Mutations in a nanobody against ribosomal protein uL24

The target was the bacterial large ribosomal subunit protein uL24.

Target sequence: MAKIRKNDTVIVLSGKDKGKTGKVLTVLPRKNRAIVEGVNFVKKHQRRSRDDQKGGIVQKEATIHISDLAVFCKGCNRPTKVGFNVLTDGTKTRFCKRCNEIF

Starting nanobody, numbered sequentially: EVQLLESGGGEVQPGGSLRLSCAASGFTFSDYVLSWYRQAPGKQREWVSTIFPGDSTNYAESVKGRFTISRDNAKNTLYLQMSSLRAEDTAVYYCARFDVIKLADDFEVEDVWGQGTLVTVKP

The predicted pose of the binder on its target:
């Protein structure tokens, strides 16, 4: 059961983007990484052809490890730790350990 | 160094309006989540409003429709426009930015707070 899901709002815990927030665009569960909107930009150098065309530098979100992210709880409007419940019908839910809001 | 300084508090009659300001230094204002909180005497601090990067906003139900959060990124200033004030709005108002500290297996949240500005709504 994943701590972080697509469309969660998360905050960055360390690195060059510490303290920034963004929406999770993609989760890579087997790699324990995610892509977060507006976070972890990397320069991507577009290769030049033999036609002497100028390449360019573009910025794109790279993956970030989920240990560097915390879920931002909309119920208490703070970064929070995530708890997990299994309901009587077998449904698994995430909740905010601070205020018990279900995500 | 990250610093926050609130101003604009004072006494006001019920139904009145007041605009709070929070001047910030030491960080790029537009990239962060900023919030207003308040604390009445003898009560726990409660959340009032939050503004996100991109200027989307959220409000506690008790202030929705009466308070407006905004910011001016060029001046590094956060605002809370309060209207239709009630006695229950009497509190010290704080602006806040969250500072997160990564630990080896966990994290802690360290709030950055100003000293607060007192709003008193007379009965």
């Amino acid at each position: 059961m994943a701590k972080i899901r697509k469309n969660d709002t998360v905050i960055v815990l360390s690195g060059k983007d510490k303290g920034k927030t963004g929406k999770v665009l993609t989760v890579l569960p087997r790699k324990n990484r995610a892509i977060v909107e507006g976070v972890n930009f990397v320069k991507k150098h577009q290769r030049r052809s033999r036609d002497d065309q100028k390449g360019g530098i573009v910025q794109k979100e790279a993956t970030i490890h989920i240990s560097d992210l915390a879920v931002f709880c909309k119920g208490c409007n703070r970064p929070t730790k995530v708890g997990f419940n299994v309901l009587t019908d077998g449904t698994k839910t995430r909740f905010c350990k601070r205020c018990n809001e279900i995500f | 160094e990250v610093q926050l300084l609130e101003s604009g508090g004072g006494e006001v009659q019920p139904g009145g309006s007041l605009r709070l300001s929070c001047a910030a230094s030491g960080f790029t204002f537009s990239d962060y989540v900023l919030s207003w909180y308040r604390q009445a005497p003898g009560k726990q601090r409660e959340w009032v409003s939050t503004i996100f990067p991109g200027d989307s906003t959220n409000y506690a139900e008790s202030v929705k429709g009466r308070f407006t959060i905004s910011r001016d990124n060029a001046k590094n200033t956060l605002y809370l426009q309060m209207s239709s004030l009630r006695a229950e709005d009497t509190a010290v108002y704080y602006c806040a930015r969250f500072d997160v500290i990564k630990l080896a297996d966990d994290f802690e949240v360290e709030d950055v707070w100003g000293q607060g500005t007192l709003v008193t709504v007379k009965p």

All structures and changes in binding described here were predicted by computation, and none was measured.

The prediction for Lys102→Val, in the binder's CDR3, was impaired binding. Neither the starting design nor the mutant could be placed reliably on the target, so contacts offered no explanation. The starting design remained the running best.

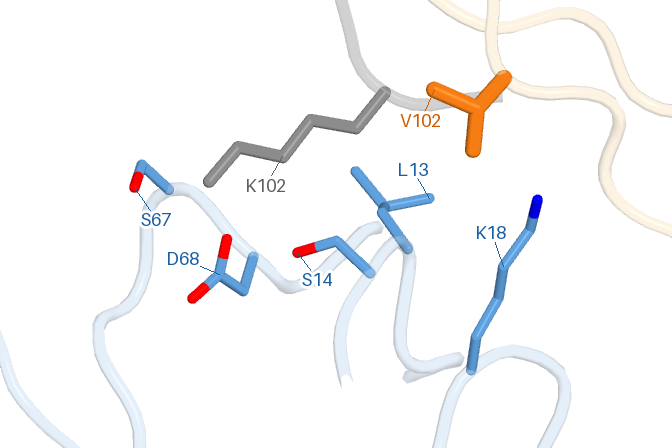
Lys102→Val near target Ser14, Ser67 and Asp68, with the old side chain gray, the new one orange and target residues blue. Here and below, any dashes link polar atoms that lie close in one sampled model; the discussion ignores those that don't recur across predictions.

Phe52→Tyr/Asn58→Asp, when placed in CDR2, left predicted binding about where it was. Tyr52 lay against target Thr21 and Phe72, and Asp58 formed a salt bridge with target Lys74. The starting design had no dependable contacts for comparison, and neither mutation was kept.

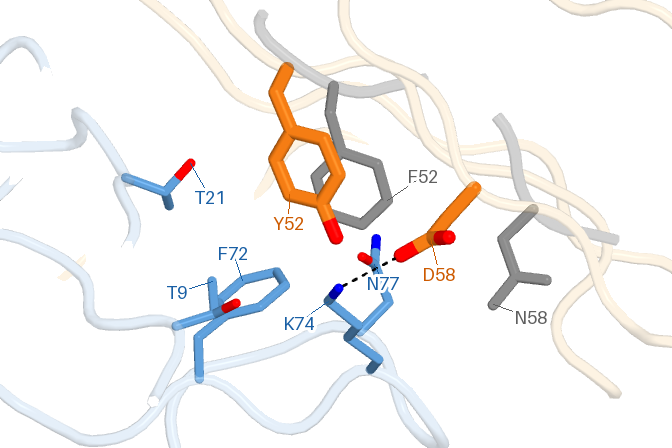
Phe52→Tyr/Asn58→Asp with target Thr21, Phe72 and Lys74.

Where Phe98→Lys was made in CDR3, modelled affinity slipped. A flexible, charged side chain replaced an aromatic ring, but the binding geometry was uncertain before and after, leaving the cause unknown. Phe98 stayed.

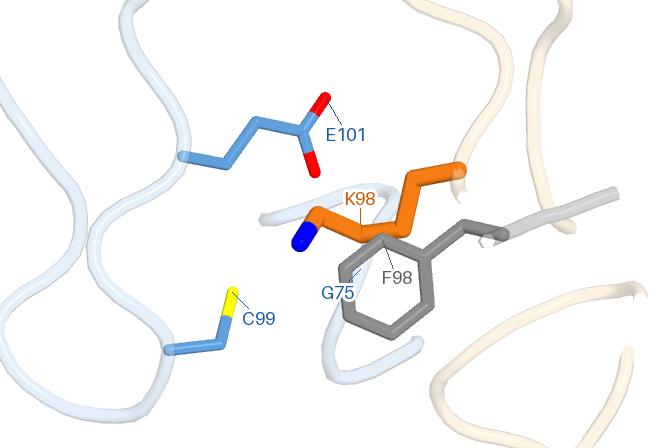
Phe98→Lys near target Gly75, Cys99 and Glu101, with the old binder overlaid on the new pose.

For Pro53→Val in CDR2, the model gave improved binding. The binder now had a defined pose, in which Val53 rested on target Gly19 and Lys20 and made a backbone-to-backbone hydrogen bond with that glycine. Proline lacks an amide hydrogen and restricts the backbone, so replacing it plausibly let the loop pair with this target strand. This mutant became the running best.

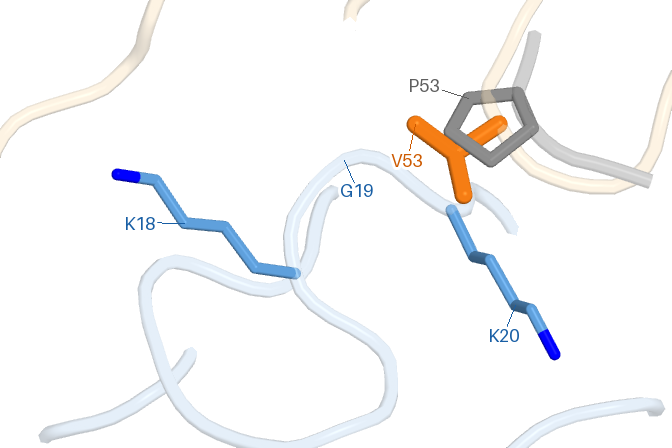
Pro53→Val with target Lys18, Gly19 and Lys20, the old binder superimposed on the new pose.

Phe52→Leu/Phe107→Glu, when placed in the running best, shifted predicted binding sharply for the worse. Phe52 had contacted target Thr21 and Phe72, while Phe107 in CDR3 had covered target Leu13, Ala70, Pro79, Thr80 and Lys81. The mutant had no reliable pose and was dropped. A carboxylate probably suited that largely nonpolar patch poorly, although the two mutations' effects could not be separated.

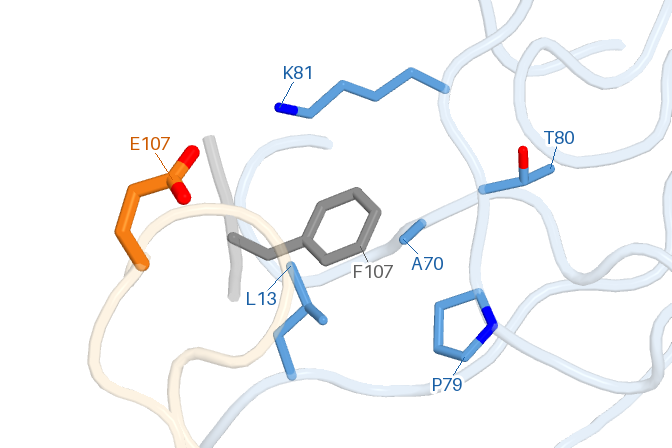
Phe107→Glu with target Leu13, Ala70 and Pro79, the mutant overlaid on the earlier design's pose.

With Val100→Ala in CDR3, computed affinity fell. Val100 had touched target Leu13, Lys18 and Pro79, with a backbone hydrogen bond to that lysine, whereas alanine reached only the proline. Binder Phe98 also traded target Ile11 and Pro79 for Arg78, and binder Lys102 lost its hydrogen bond to target Ser67. A methyl group seemed too small for this site, and valine was retained.

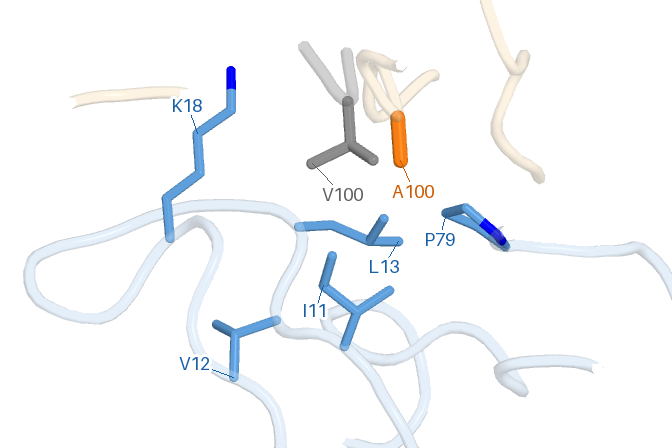
Val100→Ala with target Leu13, Lys18 and Pro79.

Model output for Val100→Ile/Glu110→Thr, both in CDR3, showed improved binding. Ile100 kept the backbone hydrogen bond to target Lys18 and the contact with Leu13, and packed against target Ile11 in place of Lys18 and Pro79. Binder Phe52 also reached target Ile11, though Lys102 lost touch with target Ser67. Binder position 110 made no lasting contact in either form. Fuller hydrophobic packing was thus a likely explanation, but removing a negative charge may also have mattered. Both mutations were carried forward.

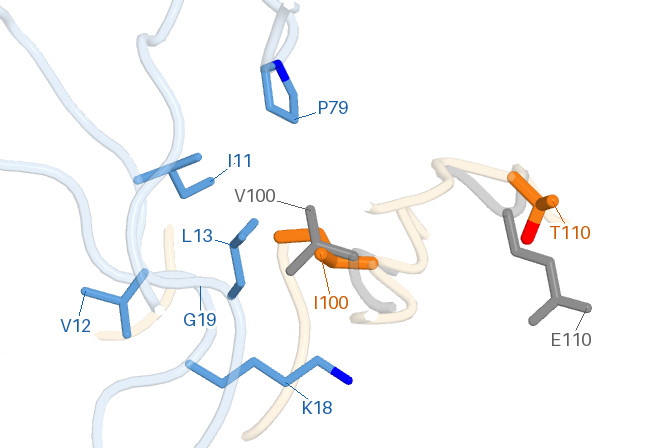
Val100→Ile/Glu110→Thr with target Ile11, Leu13 and Lys18.

Phe52→Thr, introduced into the new running best, shifted modelled binding unfavorably and was discarded. The ring had spanned target Ile11, Thr21 and Phe72, of which threonine retained only Thr21. Binder Ile100 gained contact with target Pro79, apparently too little to replace the lost hydrophobic packing.

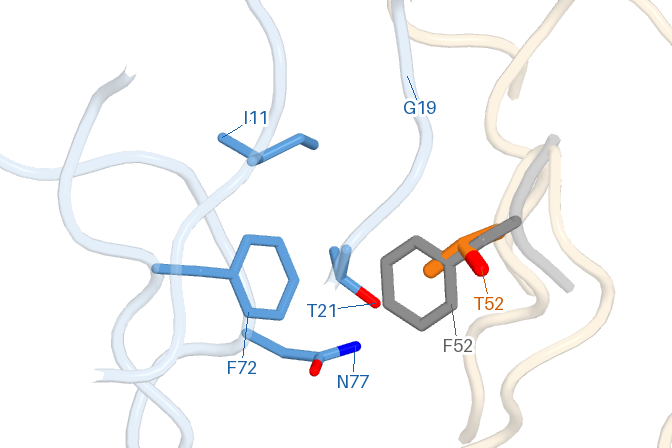
Phe52→Thr with target Ile11, Thr21 and Phe72.

Where Thr50→Arg was made in CDR2, predicted affinity declined. Thr50 had hydrogen-bonded to target Asn77, while arginine found no steady partner. The pose moved, bringing CDR2 against target Gly15, Lys16 and Lys20 in new ways, while binder Val33, Trp47 and Phe52 lost target Gly19, Asn77 and Ile11, respectively. The long, charged side chain may not have fitted the original arrangement, and it was not kept.

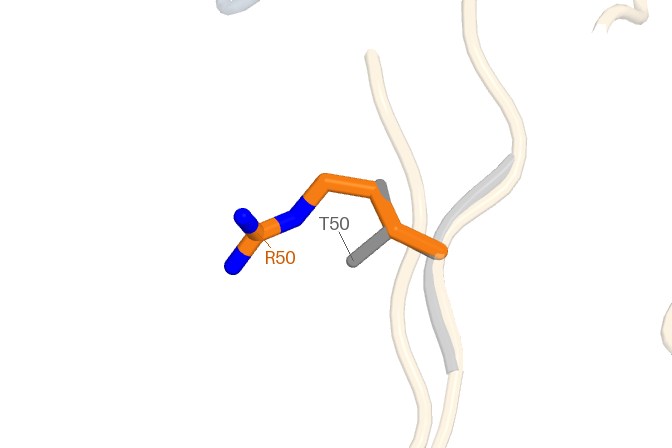
Thr50→Arg, with the old binder overlaid on the new pose and no target residue near enough to draw.

The prediction for Asp106→Gly in CDR3 was essentially unaltered binding. Aspartate had lain against target Lys81 and formed a salt bridge with it, whereas glycine only grazed it. The ion pair apparently contributed little on balance, as is common where water competes for the charges. The running best kept Asp106.

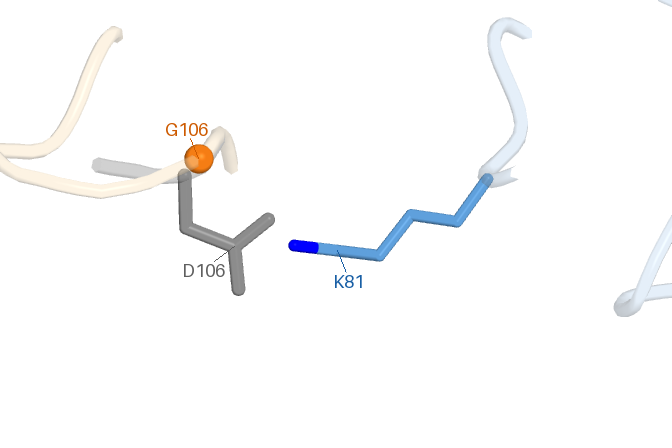
Asp106→Gly with target Lys81.

Placing Phe52→Asn/Lys102→Val in the running best caused a large unfavorable shift in predicted binding. Phe52 had covered target Ile11, Thr21 and Phe72, and Lys102 had run along target Leu13 and Ser14 to form a salt bridge with Asp68. The mutant could not be positioned with confidence and was rejected. Losing both the ring and the charge plausibly removed two separate anchors.

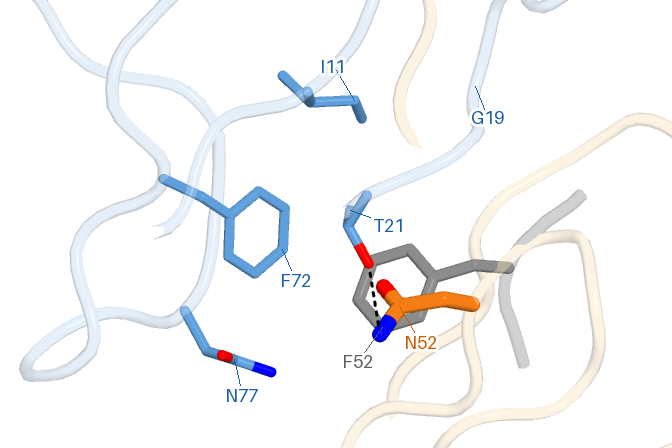
Phe52→Asn with target Ile11, Thr21 and Phe72.

With Asn58→Gln in CDR2, modelled affinity was roughly preserved. Asparagine's hydrogen bond to target Asn77 gave way to glancing contacts between the longer amide and target Phe72 and Asn77, suggesting that the bond was dispensable. The running best was unchanged.

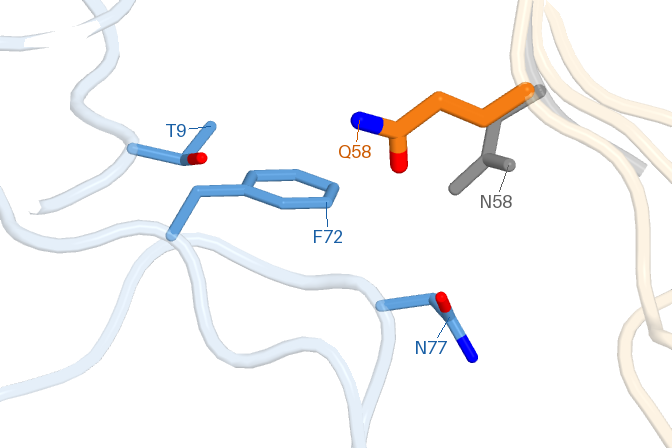
Asn58→Gln with target Thr9, Phe72 and Asn77.

For Phe98→Leu, the model indicated improved binding. Phenylalanine had contacted target Arg78 and Pro79, and leucine touched only the proline. Elsewhere, binder Phe107 gained a backbone hydrogen bond to target Lys81 and Lys102 regained contact with target Ser67, while Thr50 lost its bond to target Asn77 and Ile100 left target Ile11. The smaller nonpolar side chain may have let the rest of CDR3 settle more favorably. Leu98 was carried forward.

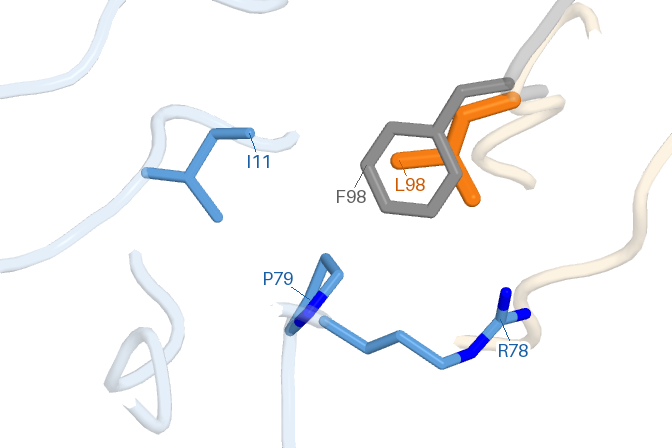
Phe98→Leu with target Ile11, Arg78 and Pro79.

Leu98→Tyr, when placed in that design, moved computed binding in the unfavorable direction. Tyrosine gave up target Pro79 to lie on Arg78 and hydrogen-bond to the backbone of Asn77. Binder Thr50 recovered its bond to target Asn77, but Phe107 lost its backbone bond to target Lys81. This fitted the idea that a ring here hindered the seating of CDR3, and leucine stayed.

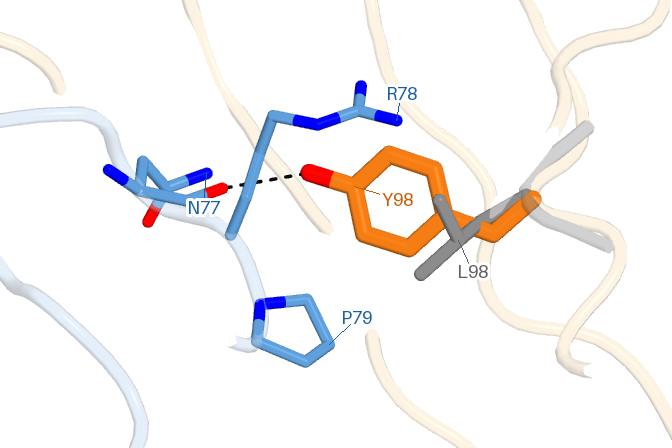
Leu98→Tyr with target Asn77, Arg78 and Pro79.

Where Phe52→Ser/Asp106→Gly was made, predicted affinity dropped steeply. Serine offered a hydrogen bond to target Thr21 in place of the ring's packing across Ile11, Thr21 and Phe72. Target Lys81 lost both its salt bridge with binder Asp106 and its backbone bond with binder Phe107. Since Asp106→Gly alone had been about neutral in an earlier design, the missing ring was the likelier cause, though the losses may have compounded. Neither mutation was kept.

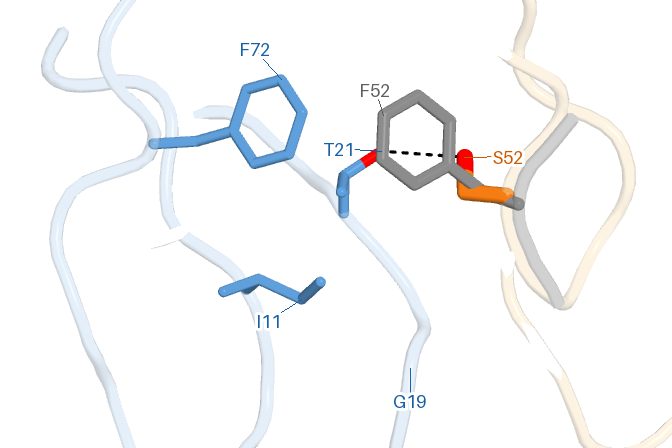
Phe52→Ser with target Ile11, Thr21 and Phe72.

Model output for Phe52→Thr/Val53→Gln showed severely impaired binding. Of the ring's partners, Thr52 retained only target Phe72. Gln53 still touched target Lys20 and made hydrogen bonds to Thr21, but lost valine's packing and backbone pairing with target Gly19, which binder Val33 also left. New contacts with target Asn77 and Ile11 evidently did not compensate. Phe52→Thr alone had cost less in an earlier design, so glutamine probably added to the damage. The pair was dropped.

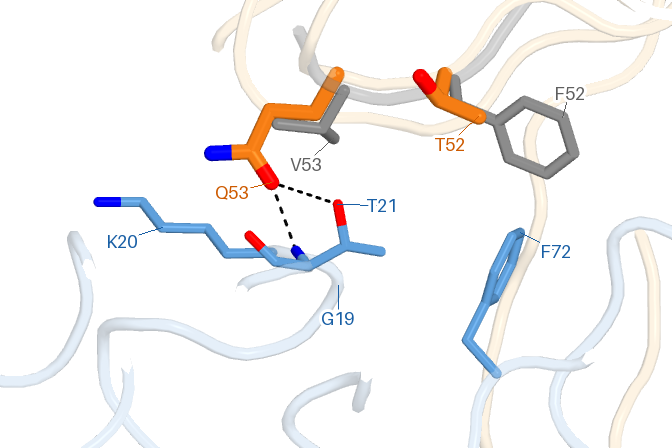
Phe52→Thr/Val53→Gln with target Gly19, Lys20, Thr21 and Phe72, the old binder superimposed on the new pose.

The best design overall carried Pro53→Val/Phe98→Leu/Val100→Ile/Glu110→Thr. It was predicted to bind far better than the start, with moderate confidence in its interface.

Final sequence: EVQLLESGGGEVQPGGSLRLSCAASGFTFSDYVLSWYRQAPGKQREWVSTIFVGDSTNYAESVKGRFTISRDNAKNTLYLQMSSLRAEDTAVYYCARLDIIKLADDFEVTDVWGQGTLVTVKP

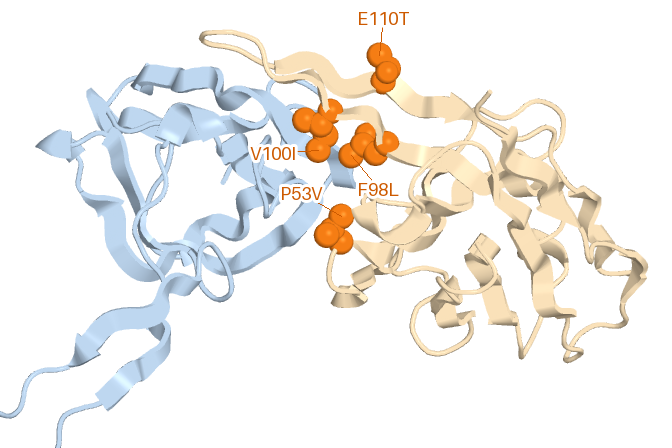
The final complex, with the target pale blue, the binder pale orange and side chains that differ from the start as orange spheres.

The predictions favored nonpolar packing on the target's strands, supported by backbone hydrogen bonds. In CDR2, that meant an aromatic ring at 52 over target Ile11, Thr21 and Phe72, and valine at 53 paired with target Gly19. In CDR3, it meant leucine at 98 on target Pro79, a bulky aliphatic residue at 100 beside target Leu13 and Lys18, and probably phenylalanine at 107 across the target's Leu13, Ala70 and Pro79 patch. Lysine at 102, facing target Asp68, also appeared worth keeping, whereas the polar contacts at binder positions 58 and 106 were more forgiving. The predictions argued against small polar residues at 52, proline and probably glutamine at 53, arginine at 50, lysine or a ring at 98, and alanine at 100.